Student: The target is putative RNase MJ0125 from Methanocaldococcus jannaschii: MPKRDIKAFLYDILSYMDDIINFTKDMDYEEFINNKAIKYAVIRCLEVIGEAVKKIPKDIREKYPHIPFKELAGMRDKLIHQYFGVDYLTVWETAKYEIPEIKKEFEKIIKDLEEK

The starting nanobody, numbered sequentially along its chain, is: EVQLVESGGGLVQPGRSLTLSCAASGSITSNDFLGWYRQAPGKQRELVAAILGGSTKYADSVKGRFTISRDNAKNSIYLQMNSLRPEDTALYYCARRKFFTLLDQYWGQGTQVTVSS

A model of the two together, with the target as the first chain:
């Protein structure tokens, strides 16, 4: 995948991360658990991020071993295959706390690709 | 497999301090979400404090009174609880998960903290 295509792709991933951040700002867990629309929107964004991360080339992933690419890539499968319910506390904490931390790392990838 | 063992709970008077400990069986990494949670009778389990990456987070009700820390050499997580109030009475749990796994958290069995005059 060319560098230009990778950057556009990474910007799309960041856009879903920004959606999650915006959906969960100004709320607490009790508000989240009682809002089906936000729960479903957050879950959808996490699934899309997981599928998109699978498309990141191996040579890029190897440059950033501190980023949990395997776990990110597996999110959709885990969210789809939970027949007896989604662990909404874990989904909430992933959306509220983990996504903002990892977004910073993805911004660094884009910055590195823009520098030659 | 991760095992978590909480200790340090007890009965204390308001205004006093306790330190909770949580021993984990596996190595702690920078991609671990490490949390202390509590559950009071009739209430949902709530996050009290967390370590994630280089950051710490606290519930508003405990900010300035509680401090979460870790000792990587002992694979242990601590909760220093100062200026305890009756409202802090709860069963306290340690939990650990790797970022983005979205699976069940590994929970300890809990340690009771009772703040009563």
């Amino acid at each position: 995948m060319p560098k230009r295509d990778i950057k556009a792709f990474l910007y799309d991933i960041l856009s879903y991360m920004d959606d999650i951040i915006n959906f969960t700002k100004d709320m607490d867990y009790e508000e989240f658990i009682n809002n089906k629309a936000i729960k479903y929107a957050v879950i959808r964004c996490l699934e899309v991020i997981g599928e998109a991360v699978k498309k990141i080339p191996k040579d890029i992933r190897e440059k950033y071993p501190h980023i949990p690419f395997k776990e990110l890539a597996g999110m959709r499968d885990k969210l789809i295959h939970q027949y007896f319910g989604v662990d909404y506390l874990t989904v909430w904490e992933t959306a509220k706390y983990e996504i903002p931390e990892i977004k910073k790392e993805f911004e660094k990838i884009i910055k590195d690709l823009e520098e030659k | 497999e991760v095992q978590l063992v909480e200790s340090g709970g007890g009965l204390v008077q308001p205004g006093r301090s306790l330190t909770l400990s949580c021993a984990a069986s596996g190595s702690i990494t920078s991609n671990d979400f490490l949390g202390w949670y509590r559950q009071a009778p009739g209430k949902q389990r709530e996050l009290v404090a967390a370590i994630l990456g280089g950051s710490t987070k606290y519930a508003d009700s405990v900010k300035g009174r509680f401090t979460i820390s870790r000792d990587n050499a002992k694979n242990s997580i601590y909760l220093q609880m100062n200026s305890l109030r009756p409202e802090d009475t709860a069963l306290y749990y340690c939990a650990r998960r790797k970022f983005f796994t979205l699976l069940d958290q590994y929970w300890g069995q809990g340690t009771q903290v009772t703040v009563s005059s």

Tutor: All the structures and binding effects here are predicted rather than measured.

Student: The first trial makes the binder replacements K57M/R97S/F100H/L103Y. K57 touches target Y97, R97 forms salt bridges with target E93 and E98, and L103 touches target K78. F100, in CDR3, sits among target P68, L72, M75, I99 and I102. Does this help or hurt?

Tutor: It hurts predicted binding badly, and no reliable pose emerges. Losing the salt bridges and putting a polar ring in a hydrophobic pocket are plausible causes, but the four effects cannot be separated. The start remains the parent sequence.

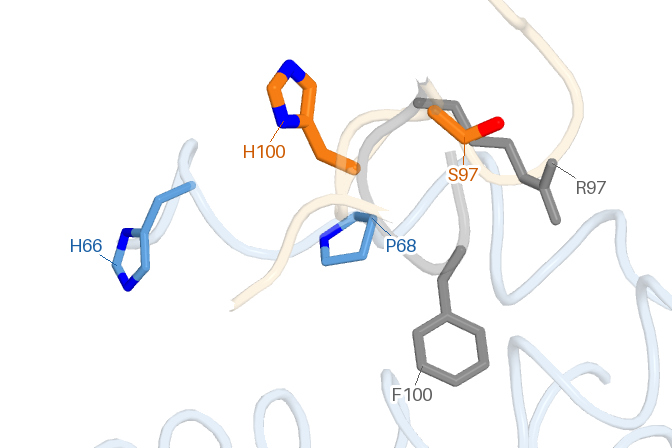
Binder F100H and R97S near target H66 and P68, with the old binder overlaid on the new pose, old side chains gray, new ones orange and target residues blue. In every panel, a dashed line is a polar contact in that particular model; some don't hold up in repeat predictions, and the text doesn't count them.

Student: Binder L102, in CDR3, rests against target M75, L79, V91 and T94. What does L102H do to binding?

Tutor: It greatly weakens modelled binding, leaving no convincing placement. This mostly nonpolar patch probably suits leucine much better than polar histidine, so L102 stays.

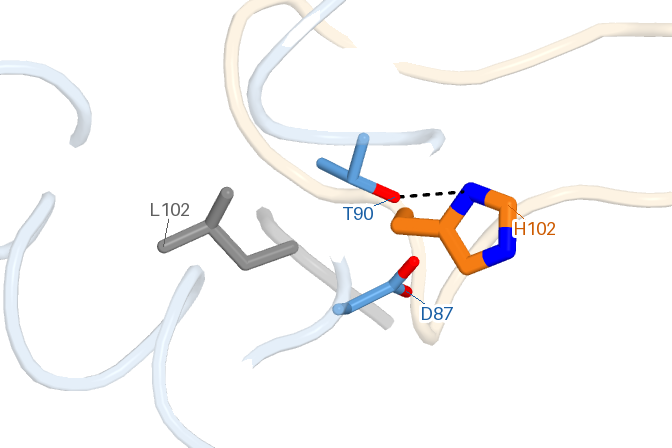
Binder L102H near target D87 and T90, with the old binder overlaid on the new pose.

Student: In CDR3, binder R97 pairs with target E93 and E98, and K98 with target E71. Is R97H/K98V favourable or unfavourable?

Tutor: Slightly favourable in the prediction, and it becomes the parent sequence. H97 touches target E93 and hydrogen-bonds to E98, while V98 only grazes target E71. With three salt bridges gone, the contacts do not explain the gain.

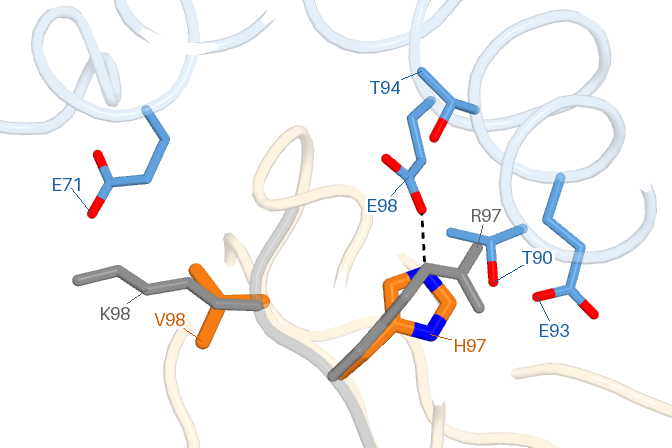
Binder R97H and K98V beside target E71, E93 and E98.

Student: Binder L52, in CDR2, lies against target Y97 and E101, while L103 now just brushes target T90. Does L52H/L103T help or hurt?

Tutor: It is predicted to hurt severely and is dropped. No dependable pose remains. Both replacements make a leucine site more polar, which may cost hydrophobic contact, though either could be responsible.

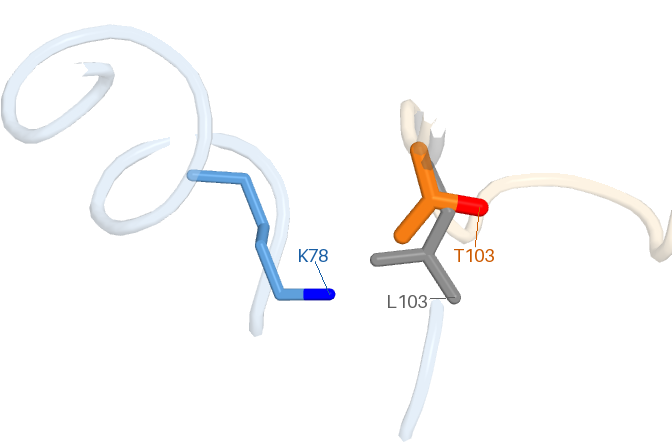
Binder L103T near target K78.

Student: What does N31F/S55A/H97R/F99L do? Binder N31, in CDR1, skims target H66 and P68, and S55, in CDR2, hydrogen-bonds to target E101. H97 contacts target E93 and E98, and F99 touches target E98.

Tutor: It slightly strengthens predicted binding, and all four carry forward. F31 lies against target H66, I67 and P68, and R97 regains both salt bridges. A55 still touches target E101, and L99 target E98. Fuller loop contact and restored charge pairing may both contribute.

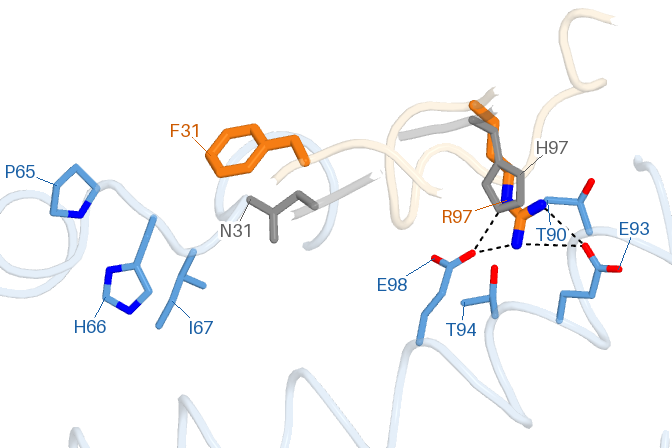
Binder H97R and N31F with target H66, I67, E93 and E98.

Student: Binder F100 occupies its pocket, and D104 sits near the like charge of target D87. Is F100Y/D104K favourable?

Tutor: Strongly unfavourable, as modelled, with no trustworthy pose, so the parent sequence stands. Lysine might be expected to relieve the repulsion, so I suspect the cost of burying tyrosine's hydroxyl, but this pair does not isolate it.

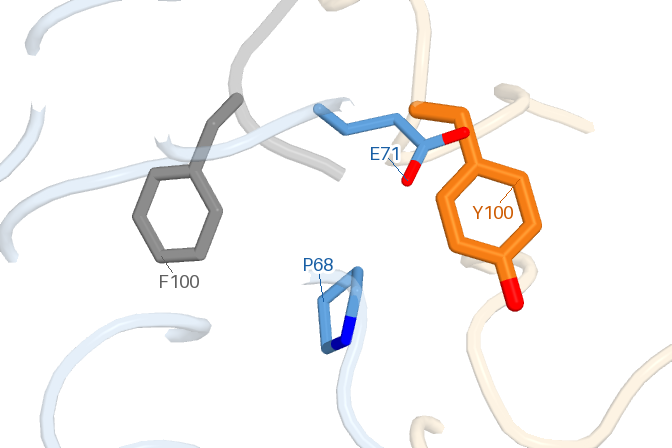
Binder F100Y near target P68 and E71, with the old binder overlaid on the new pose.

Student: Binder L52 touches target Y97, E98 and E101, and T101, in CDR3, touches target E71. Does L52Y/T101Q help or hurt?

Tutor: Neither, by prediction, and it is not kept. Y52 contacts target Y97 and E101, while Q101 makes only glancing contacts. The binder's L102 backbone gains a hydrogen bond to target Q82, but K57 loses a salt bridge to target E101, so the changes may cancel.

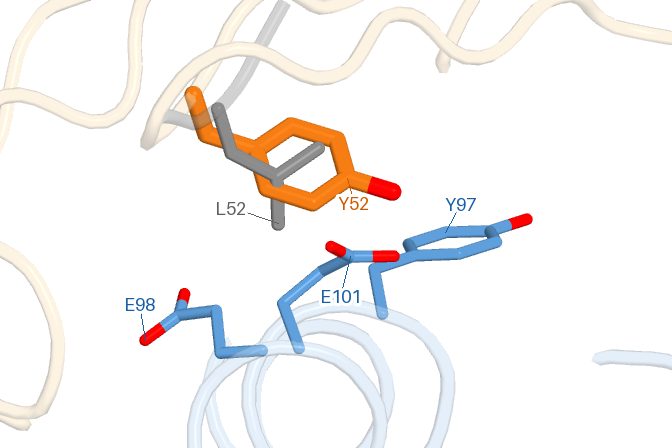
Binder L52Y beside target Y97, E98 and E101.

Student: What does F31L/L52R do? Binder F31 covers the target loop from H66 to P68, and L52 meets target Y97, E98 and E101.

Tutor: It sharply weakens computed binding and is set aside, with the binder's placement uncertain. Leucine may cover the loop less well, or arginine may fit poorly against target Y97 despite the nearby acids.

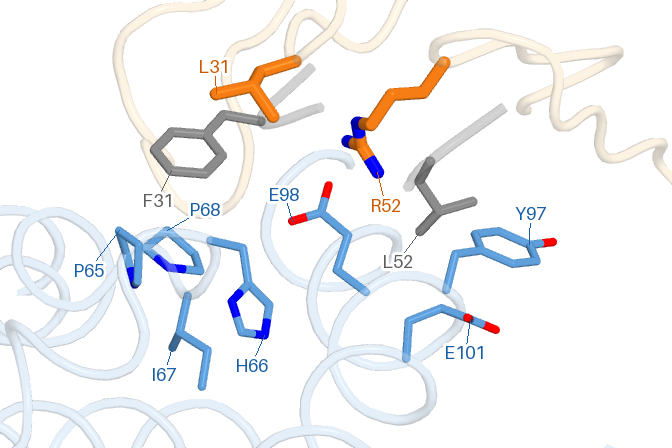
Binder F31L and L52R with target H66, I67, P68, Y97 and E101.

Student: Binder F100 fills the pocket by target L72, and L102 covers target M75, L79 and V91. Is F100D/L102I favourable or unfavourable?

Tutor: Very unfavourable in the prediction, with no credible pose, so both old residues stay. Burying aspartate's charge is the likelier problem, although isoleucine's different branching could also matter.

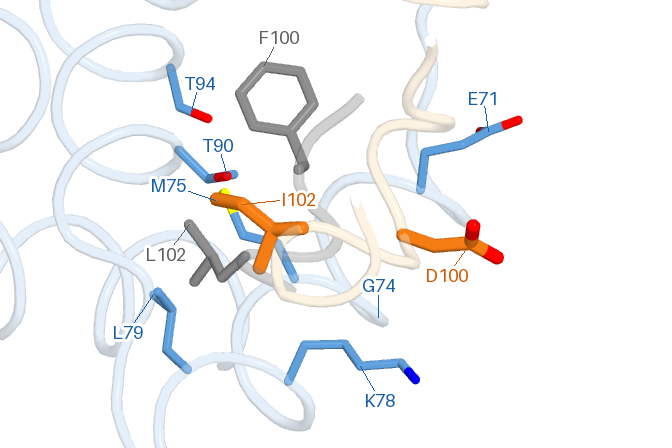
Binder F100D and L102I near target E71, M75, L79 and T94, with the old binder overlaid on the new pose.

Student: Binder T101 rests against target E71. Does T101D help or hurt?

Tutor: It helps predicted binding and joins the parent sequence. D101 forms a salt bridge with target K78. As the only replacement, it earns the credit, probably because it gives that lysine an oppositely charged partner.

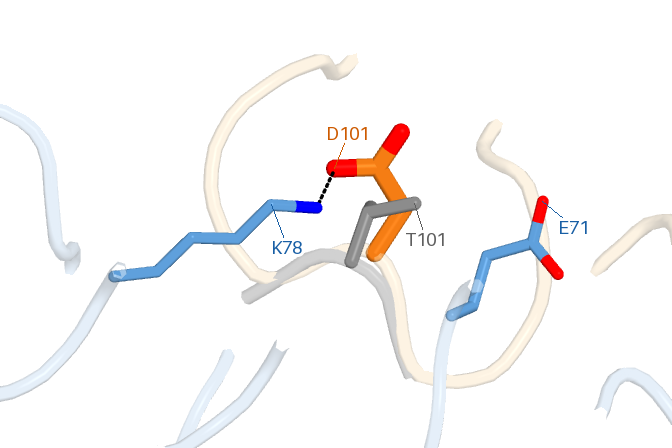
Binder T101D with target E71 and K78.

Student: What does F100L do by itself, given that the binder's ring contacts target P68, L72, I99 and I102, among others?

Tutor: It weakens modelled binding drastically, giving no reliable pose, and F100 stays. Hydrophobicity alone seems insufficient here, since leucine lacks the ring's size and flat shape.

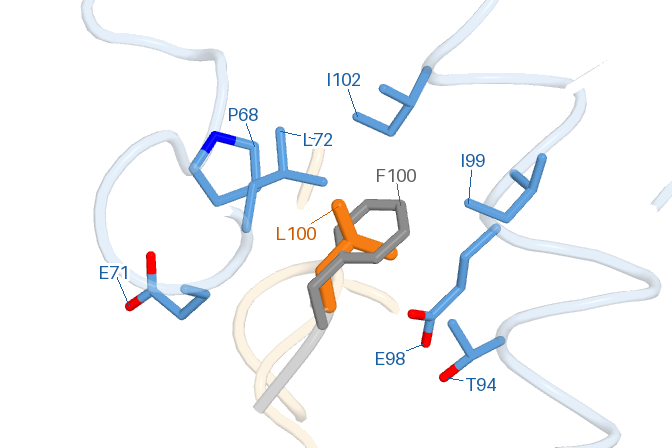
Binder F100L among target P68, L72, I99 and I102.

Student: Binder V98 now touches target E71, and L103 lies across target K78, Q82, G85 and V86. Is V98R/L103V favourable?

Tutor: Slightly favourable, as computed, and both are kept. R98 makes a salt bridge with target E71, while the smaller V103 retains only target K78. The new charge pair may outweigh the packing lost here and at binder F31 and L52.

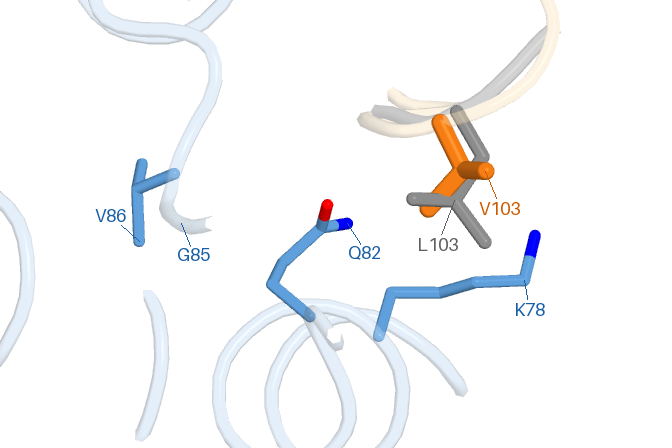
Binder L103V beside target K78, Q82, G85 and V86.

Student: Binder S30, in CDR1, has no consistent target contact, and L52 touches target Y97 and E98. Does S30D/L52F help or hurt?

Tutor: Neither; predicted binding is about level, and the parent sequence stands. D30 finds no partner, while F52 also reaches target E101. Binder CDR3 gains some contacts and loses others, perhaps leaving little net change.

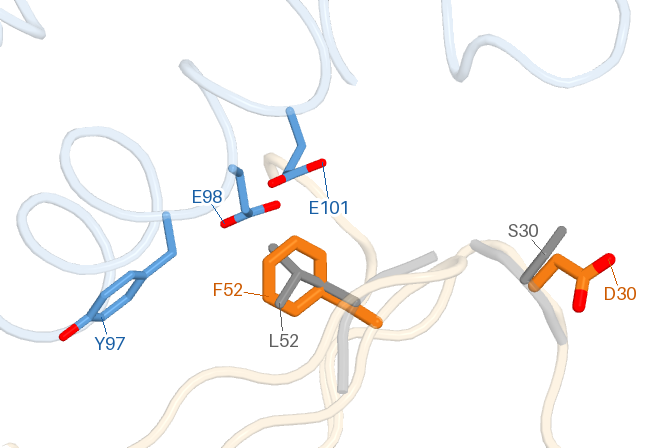
Binder L52F and S30D, with target Y97, E98 and E101.

Student: What does S30D/K57Y do? Binder S30 has no steady partner, while K57, in CDR2, touches target Y97 and forms a salt bridge with E101.

Tutor: It weakens predicted binding and is not kept. Y57 still touches target Y97 but offers E101 a hydrogen bond in place of the salt bridge. D30 remains unengaged, so the lost charge pair is the likely cause.

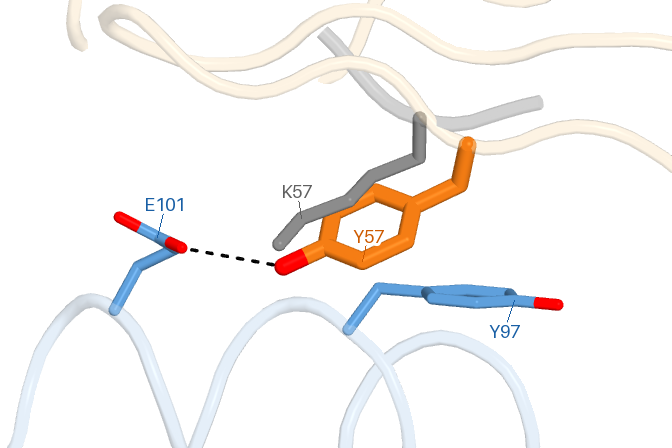
Binder K57Y beside target Y97 and E101.

Student: Is S30D alone favourable, at that binder position without a steady contact?

Tutor: It looks neutral in the prediction, and S30 stays. D30 again makes no lasting contact, which supports blaming K57Y for the previous trial's loss.

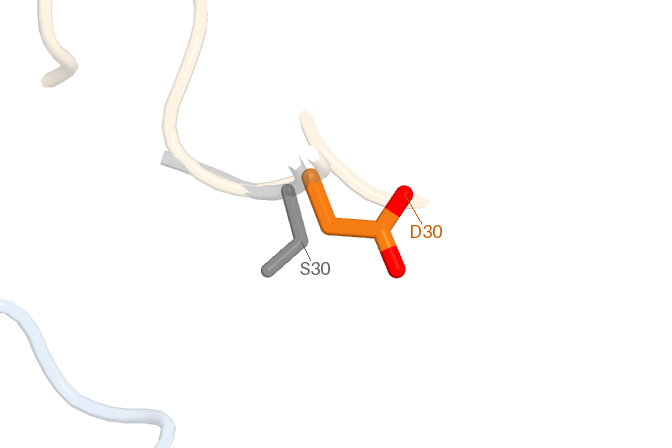
Binder S30D, with no target residue close enough to draw.

Student: Binder L52 touches target Y97 and E98, and Q105, in CDR3, hydrogen-bonds to target T90. Does L52F/Q105R help or hurt?

Tutor: It helps computed binding, and both enter the parent sequence. R105 keeps that hydrogen bond, touches target L89 and forms salt bridges with target D87 and E93. F52 adds contact with target E101. Because L52F looks neutral alongside S30D, itself neutral, arginine's charge pairing probably supplies most of the gain.

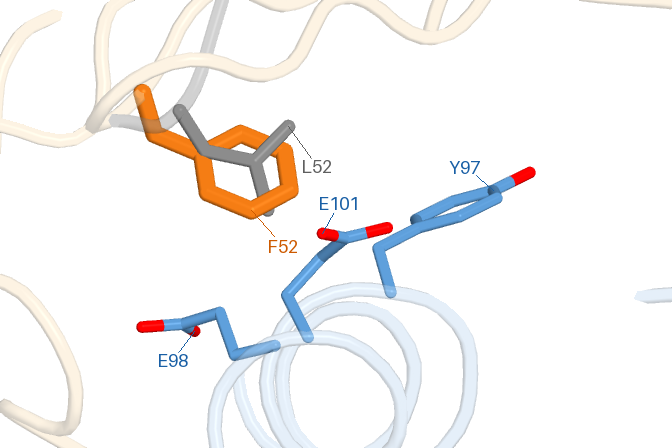
Binder L52F against target Y97, E98 and E101.

Student: Binder L99, in CDR3, now leans on target P68. What does L99N do to binding?

Tutor: Nothing notable; modelled binding holds steady, and L99 stays. N99 only brushes target P68, E71 and E98, suggesting that packing at this position contributes little.

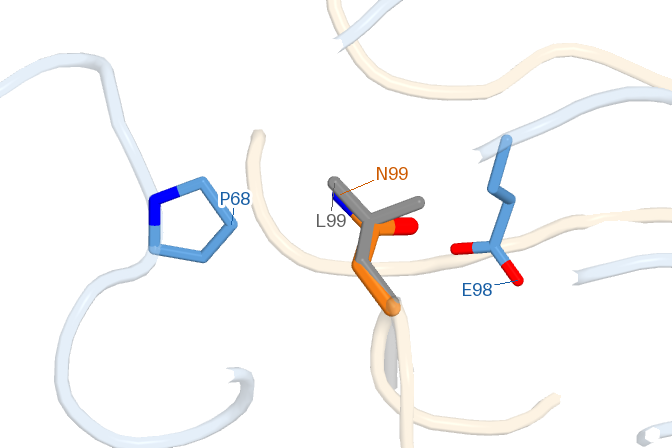
Binder L99N near target P68 and E98.

Student: Binder F100 touches target P68, E71, L72, M75, T94, E98 and I102, and its backbone hydrogen-bonds to E98. Is F100M favourable or unfavourable?

Tutor: Strongly unfavourable for predicted binding, so it is dropped. M100 stays in the pocket, keeps the backbone bond and reaches target I99, but loses target E71 and M75. Binder R98 also loses its salt bridge. A flexible chain apparently cannot fill the space as the ring does.

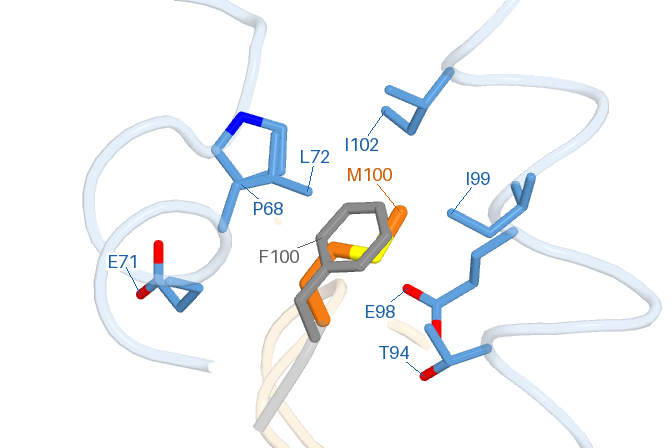
Binder F100M among target P68, E71, L72, E98 and I102.

Student: Which design comes out best overall?

Tutor: The parent sequence formed by L52F/Q105R. It differs from the start by N31F/L52F/S55A/K98R/F99L/T101D/L103V/Q105R and is predicted to bind far better, with a confidently modelled interface: EVQLVESGGGLVQPGRSLTLSCAASGSITSFDFLGWYRQAPGKQRELVAAIFGGATKYADSVKGRFTISRDNAKNSIYLQMNSLRPEDTALYYCARRRLFDLVDRYWGQGTQVTVSS

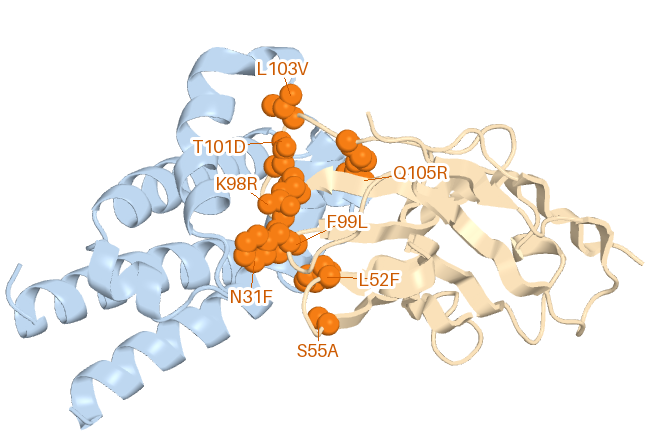
The final complex, with the target pale blue, the binder pale orange and side chains that differ from the start as orange spheres.

Student: What does this target want from a binder?

Tutor: The predictions favour a hydrophobic core from CDR3: binder F100 in the pocket lined by target P68, L72, M75 and I102, and binder L102 against target M75, L79 and V91.

Around it, they favour complementary charges. On the binder, K57 pairs with target E101, R98 with target E71, R105 with target D87 and E93, and D101 with target K78. R97 pairs with target E93 and E98, though histidine is tolerated there. Phenylalanines at binder positions 31 and 52 cover the target's H66 loop and Y97, without proven individual benefit, while positions 30 and 99 accept the polar replacements tried.

The predictions argue against removing the charge at binder position 57 or putting histidine at 102, and variants with histidine or arginine at 52 also fare badly, though only in combinations. Above all, they favour keeping F100, where even hydrophobic leucine and methionine fall far short.